# Reading an antibody interface on a Verticillium secreted protein

The starting design is an antibody Fv, a pair of heavy and light variable domains, set against a secreted protein from Verticillium. All structures and outcomes here are computed predictions, not assay results.

Target sequence, possibly a single domain: MHVPTQLAVSLLAGLATADFYLWSGSCSTSSGLKFPLSVASNSGPCSGTVWKGDWGSNIMNTTDPCNKNAEYWYKRTGSGTYDLFRDLAGTRKVGNCKDGGRVVQTCGLTPIVCSMGRIGHCKTPTCNMKN

Starting design: VH: QVQLQQSGPGLVKPSGTLSLTCAVSGASISIGYSWSWVRQSPGRGLEWIGGIYSSGRTYYSPSLKSRVTMSVDQPKNQFSLHLTSVTAADTAVYYCARENSRLDYWGQGTLVTVSS VL: DIQLTQSPSSLSVSVGDRVTITCRASQALFGNIAWYQQKPGKAPKLLLYAADTLQSGVPSRFSGSGSGTDFTLTISSLQPEDFATYYCQHGLPYSFFGGGTKVEIK

Numbering runs sequentially along each chain, with no antibody scheme. Residues marked heavy or light belong to the binder.

The heavy chain lies over target Asp54, Asn61, Glu71 and Trp73. The light chain covers a largely hydrophobic stretch including target Phe35, Leu37 and Val50, and both chains meet target Lys52. Each variant is compared with the baseline, the best design so far.

## The heavy chain around target Lys52 and Asn61

Heavy Asn100, in CDR-H3, hydrogen-bonds to the backbone of target Lys52 and Asn61. Does changing asparagine 100 to tyrosine improve predicted binding?

Result: No, predicted binding is worse. The tyrosine packs against target Trp51, Asn61 and Thr62 and makes backbone hydrogen bonds, but the bond to Lys52 goes, as does heavy Ser101's packing on target Val50. The ring probably crowds the loop.

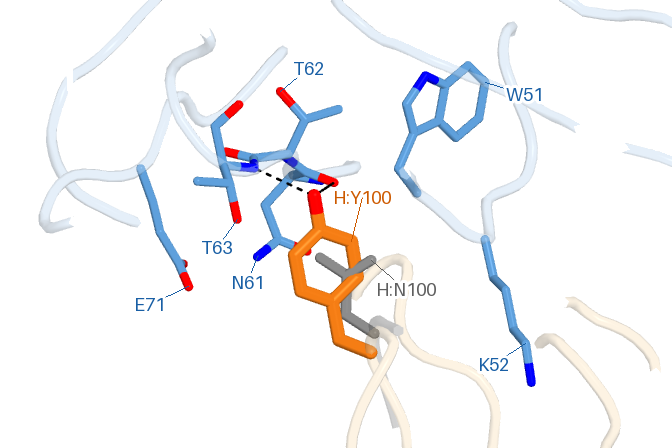
Heavy asparagine 100 (gray) to tyrosine (orange), with target residues including Trp51, Lys52 and Asn61 in blue. In every panel, a dashed line is a polar contact in that particular model; a bond that most other predictions lack is treated as absent in the text.

Heavy Tyr33, in CDR-H1, rests on target Trp73. Would tyrosine 33 to leucine be expected to raise or lower binding?

Result: Neither; predicted binding is about unchanged. Leucine loses Trp73 and only grazes target Lys52 and Asn61, suggesting that the aromatic contact is dispensable.

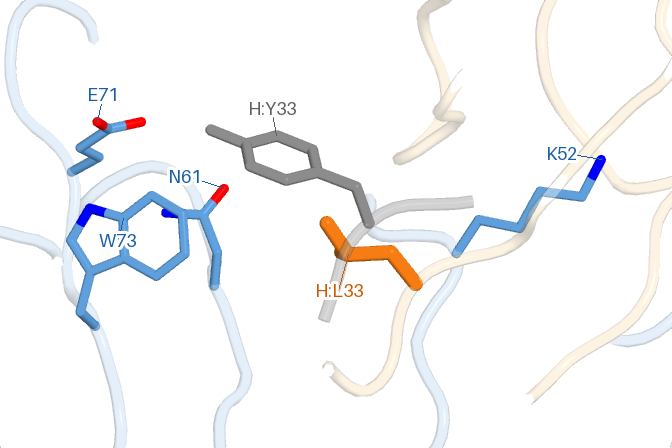
Heavy tyrosine 33 to leucine, with target Lys52, Asn61, Glu71 and Trp73.

Heavy Glu99, in CDR-H3, packs against target Lys52 and forms a salt bridge with it. Is glutamate 99 to methionine likely to make the binder stickier?

Result: No, it is predicted to be less sticky. Methionine hardly reaches the lysine, and losing the charge pair is the likely cost.

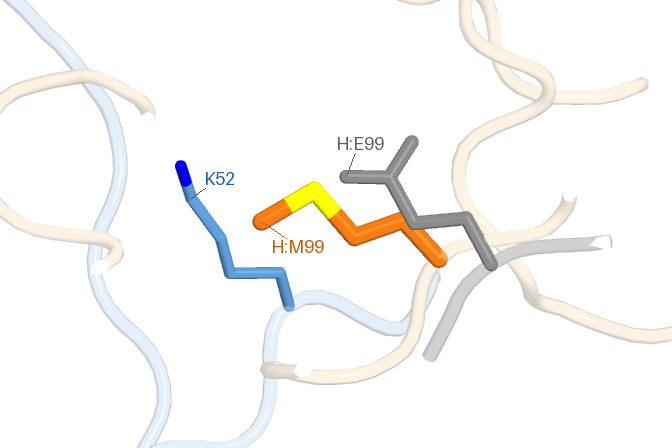
Heavy glutamate 99 to methionine, with target Lys52.

## The light-chain loops and neighbouring CDR-H2

Light Ala28, in CDR-L1, brushes target Leu109 and Thr110. Is the alanine 28 to glycine variant likely to gain or lose affinity?

Result: Likely neither; predicted affinity holds. Glycine makes no lasting contact, but the methyl group apparently contributed little.

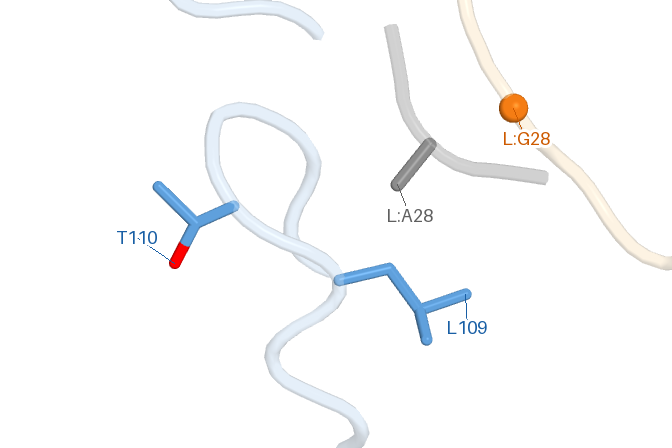
Light alanine 28 to glycine, with target Leu109 and Thr110.

Light Leu92, in CDR-L3, packs against target Phe35 and makes a backbone hydrogen bond with Lys52. Does leucine 92 to tyrosine improve modelled binding?

Result: No, modelled binding worsens. Tyrosine meets target Leu37, Val50, Trp51 and Lys52 and bonds to the Ser38 backbone, but gives up both original contacts. It may be too bulky to sit as leucine does.

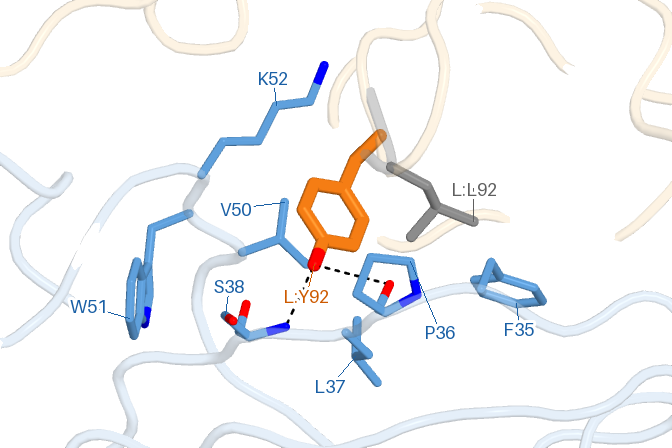
Light leucine 92 to tyrosine, with target residues including Phe35, Leu37, Ser38 and Lys52.

Light Asn32, in CDR-L1, lies against target Val50. Would asparagine 32 to histidine be expected to raise or lower binding?

Result: Lower it, by this prediction. Histidine holds no stable contact, and the heavy chain loses interactions with target Lys52 and Asp54. The larger side chain may shift how the Fv sits.

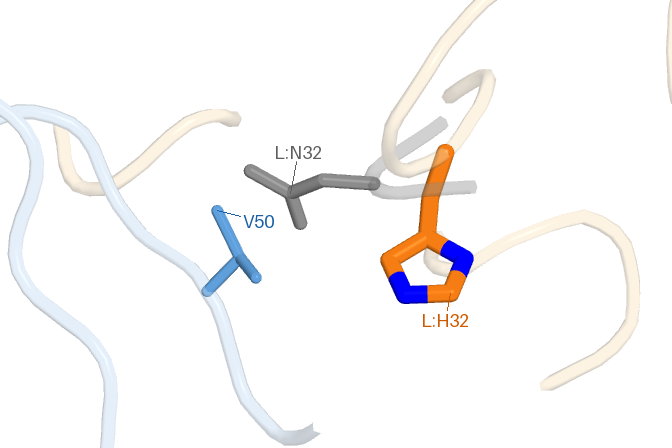
Light asparagine 32 to histidine, with target Val50.

Heavy Tyr59, in CDR-H2, packs against target Pro36. Is tyrosine 59 to aspartate likely to make the binder stickier?

Result: Yes, it is predicted to be stickier, and this variant becomes the baseline. Aspartate only skims target Lys52, and light Pro93 loses contacts, so direct contacts do not explain the gain. A negative charge near the lysine may help.

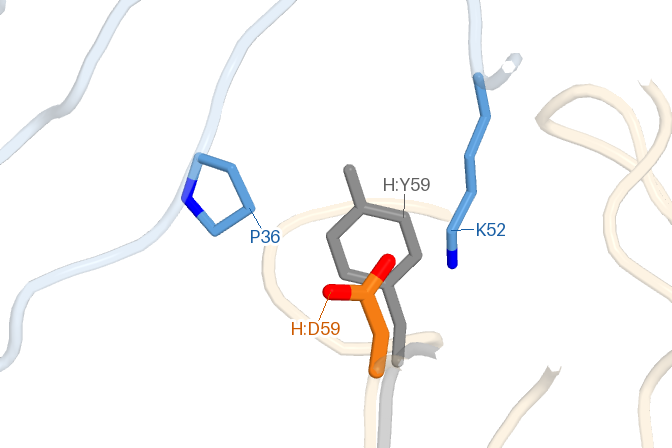
Heavy tyrosine 59 to aspartate, with target Pro36 and Lys52.

Light Asn32 still touches target Val50. Is the asparagine 32 to glutamine variant likely to gain or lose affinity?

Result: It loses a great deal of predicted affinity. Glutamine keeps Val50 and contacts appear elsewhere, but heavy Arg57 loses its salt bridge to target Asp54 and heavy Glu99 its packing on Lys52. As with histidine, extra size seems to disturb the wider interface.

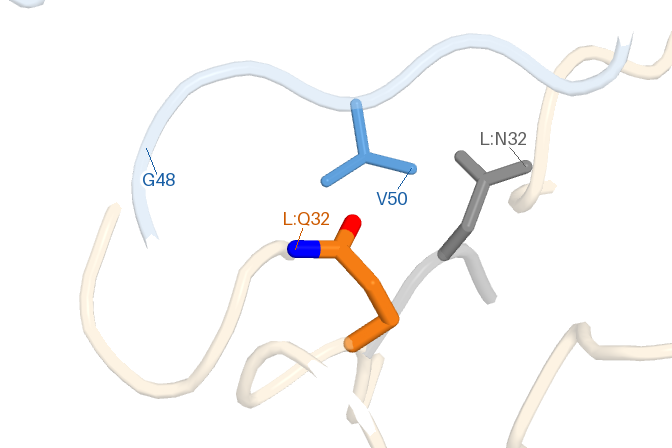
Light asparagine 32 to glutamine, with target Gly48 and Val50.

Light Phe30, in CDR-L1, nestles among target Leu37, Val39, Cys46, Ser47 and Val50. Does phenylalanine 30 to asparagine improve predicted binding?

Result: No, predicted binding is far worse, and the complex can no longer be modelled with confidence. A small polar amide is probably a poor substitute for a ring on this hydrophobic patch.

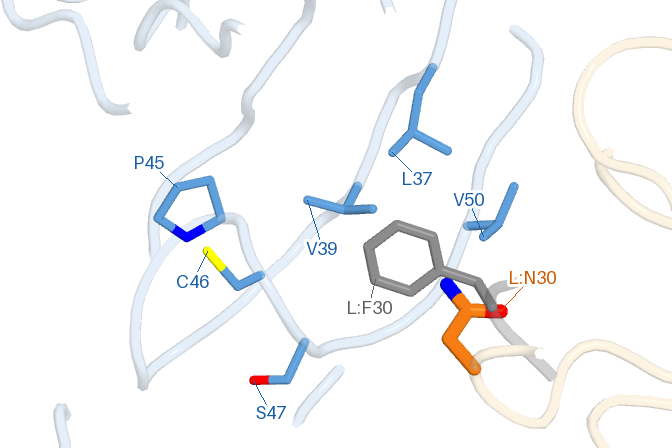
Light phenylalanine 30 to asparagine, with target residues including Leu37, Val39, Cys46 and Val50.

## The central loops and the rim

In the Asp59 baseline, heavy Asn100 bonds to target Asn61 and to the backbone of both Lys52 and Asn61. Would asparagine 100 to tyrosine be expected to raise or lower binding here?

Result: Lower it, and the predicted drop is large. Only a backbone-to-backbone bond with Lys52 remains at this position, and heavy Ser101 again leaves target Val50. In both backgrounds, the compact amide seems to fit better than the ring.

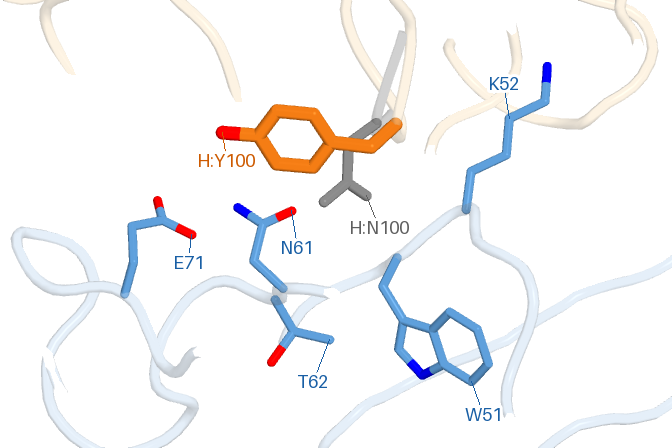
Heavy asparagine 100 to tyrosine, with target residues including Trp51, Lys52 and Asn61.

Light Gly91, in CDR-L3, makes only glancing contact with target Lys52. Is glycine 91 to methionine likely to make the binder stickier?

Result: No, predicted binding is about the same. Methionine packs against the lysine, but light Ser95 loses its hydrogen bond there. Gains and losses may cancel.

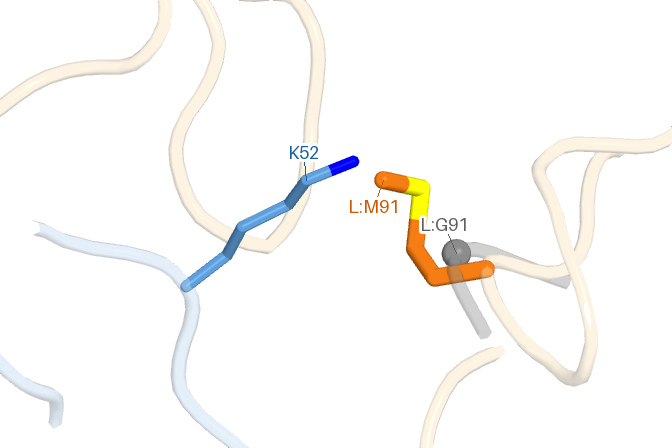
Light glycine 91 to methionine, with target Lys52.

Light Gln27, in CDR-L1, now rests against target Thr29. Is the glutamine 27 to tyrosine variant likely to gain or lose affinity?

Result: It gains predicted affinity and becomes the baseline, keeping heavy Asp59. Tyrosine packs on target Pro111 and Ile112. Glutamine reached these in the starting design, but a broad ring probably suits their nonpolar surfaces better.

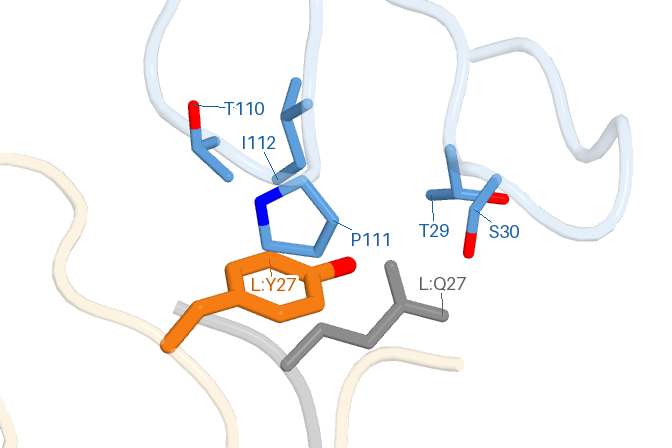
Light glutamine 27 to tyrosine, with target residues including Thr29, Pro111 and Ile112.

Heavy Arg102, in CDR-H3, forms a salt bridge with target Glu71 and a hydrogen bond with Thr63. Does arginine 102 to histidine improve computed binding?

Result: No, computed binding is worse. Both interactions vanish, probably because histidine is shorter and mostly uncharged.

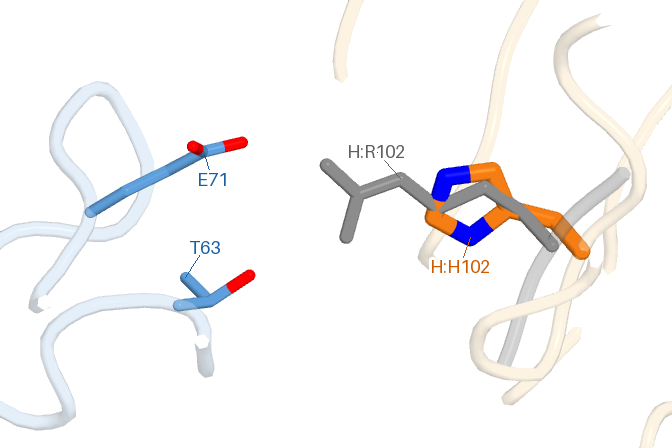
Heavy arginine 102 to histidine, with target Thr63 and Glu71.

Light Tyr49, in the framework, lightly touches target Thr63 and Lys68. Would tyrosine 49 to arginine be expected to raise or lower binding?

Result: Neither; predicted binding holds. Arginine hydrogen-bonds to Thr63 and the Lys68 backbone, but these bonds may do little more than replace bonds to water.

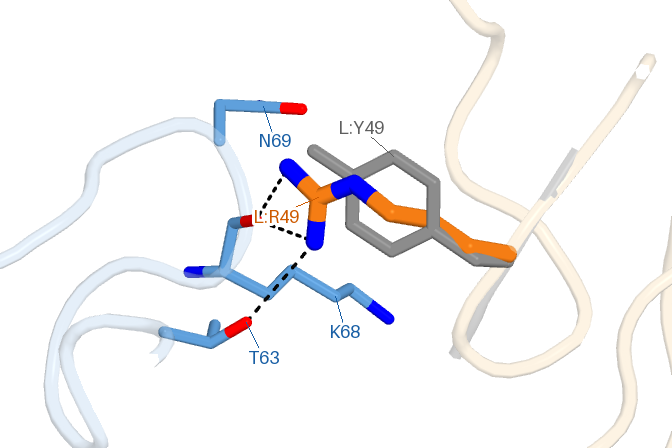
Light tyrosine 49 to arginine, with target Thr63, Lys68 and Asn69.

Light Leu92 now packs against target Phe35 and Val50 and has its backbone bond with Lys52. Is leucine 92 to asparagine likely to make the binder stickier?

Result: No, predicted binding is roughly unchanged. Asparagine loses the packing but, unlike tyrosine, keeps the backbone bond. Modest size may matter more here than hydrophobicity.

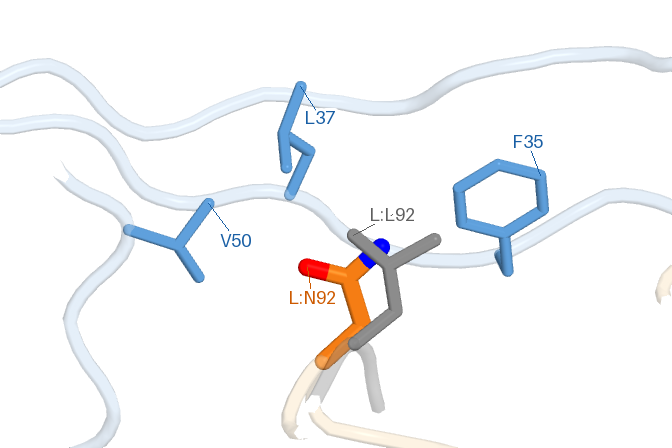
Light leucine 92 to asparagine, with target Phe35, Leu37 and Val50.

Heavy Tyr33 now lies against target Asn61 and Trp73. Is the tyrosine 33 to tryptophan variant likely to gain or lose affinity?

Result: Likely neither; predicted affinity holds. Tryptophan keeps Trp73 and hydrogen-bonds to Asn61, while heavy Asn100 loses its bond to target Lys52. With leucine also neutral, this position appears tolerant.

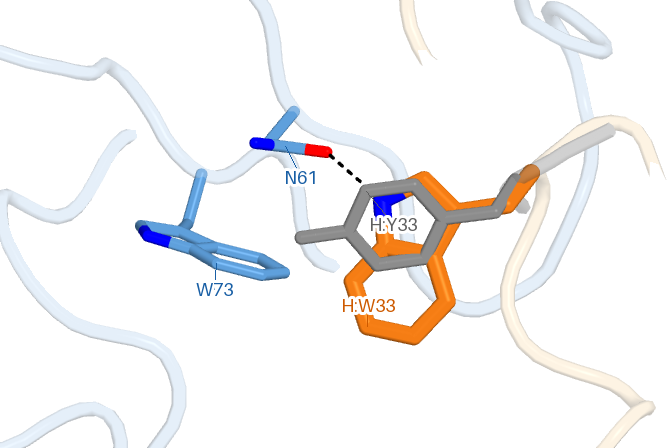
Heavy tyrosine 33 to tryptophan, with target Asn61 and Trp73.

## The interface as a whole

The best design carries two substitutions, heavy tyrosine 59 to aspartate and light glutamine 27 to tyrosine. It is predicted to bind far better than the starting design, with a confidently modelled interface.

Final design: VH: QVQLQQSGPGLVKPSGTLSLTCAVSGASISIGYSWSWVRQSPGRGLEWIGGIYSSGRTDYSPSLKSRVTMSVDQPKNQFSLHLTSVTAADTAVYYCARENSRLDYWGQGTLVTVSS VL: DIQLTQSPSSLSVSVGDRVTITCRASYALFGNIAWYQQKPGKAPKLLLYAADTLQSGVPSRFSGSGSGTDFTLTISSLQPEDFATYYCQHGLPYSFFGGGTKVEIK

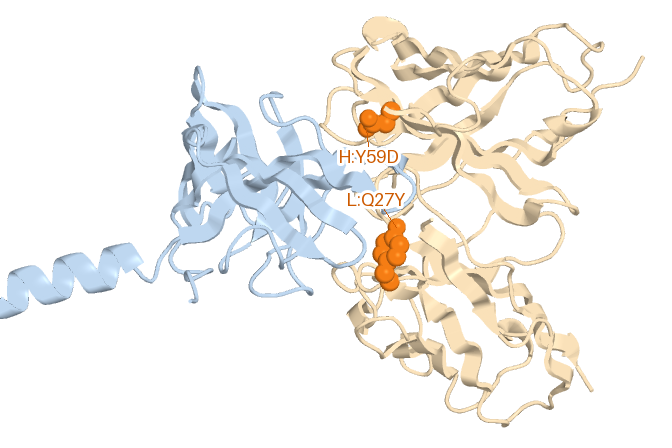
The final complex, with the target pale blue, the binder pale orange and the substituted side chains as orange spheres.

The predictions favor a hydrophobic ring at light 30, on the target patch around Leu37, Val39 and Val50, and tyrosine at light 27 against target Pro111 and Ile112. They favor complementary charges: heavy Glu99 for target Lys52 and heavy Arg102 for target Glu71. Aspartate is preferred to tyrosine at heavy 59, though the reason is uncertain. Asparagine suits heavy 100, where it bonds to the target backbone, and light 32, beside target Val50.

Heavy 33 and light 28, 49 and 91 tolerate the substitutions tried, and light 92 accepts leucine or asparagine. The predictions argue against removing either CDR-H3 salt bridge, putting a small polar residue at light 30, or adding bulk at heavy 100, light 32 or light 92, even when the larger side chain makes new contacts.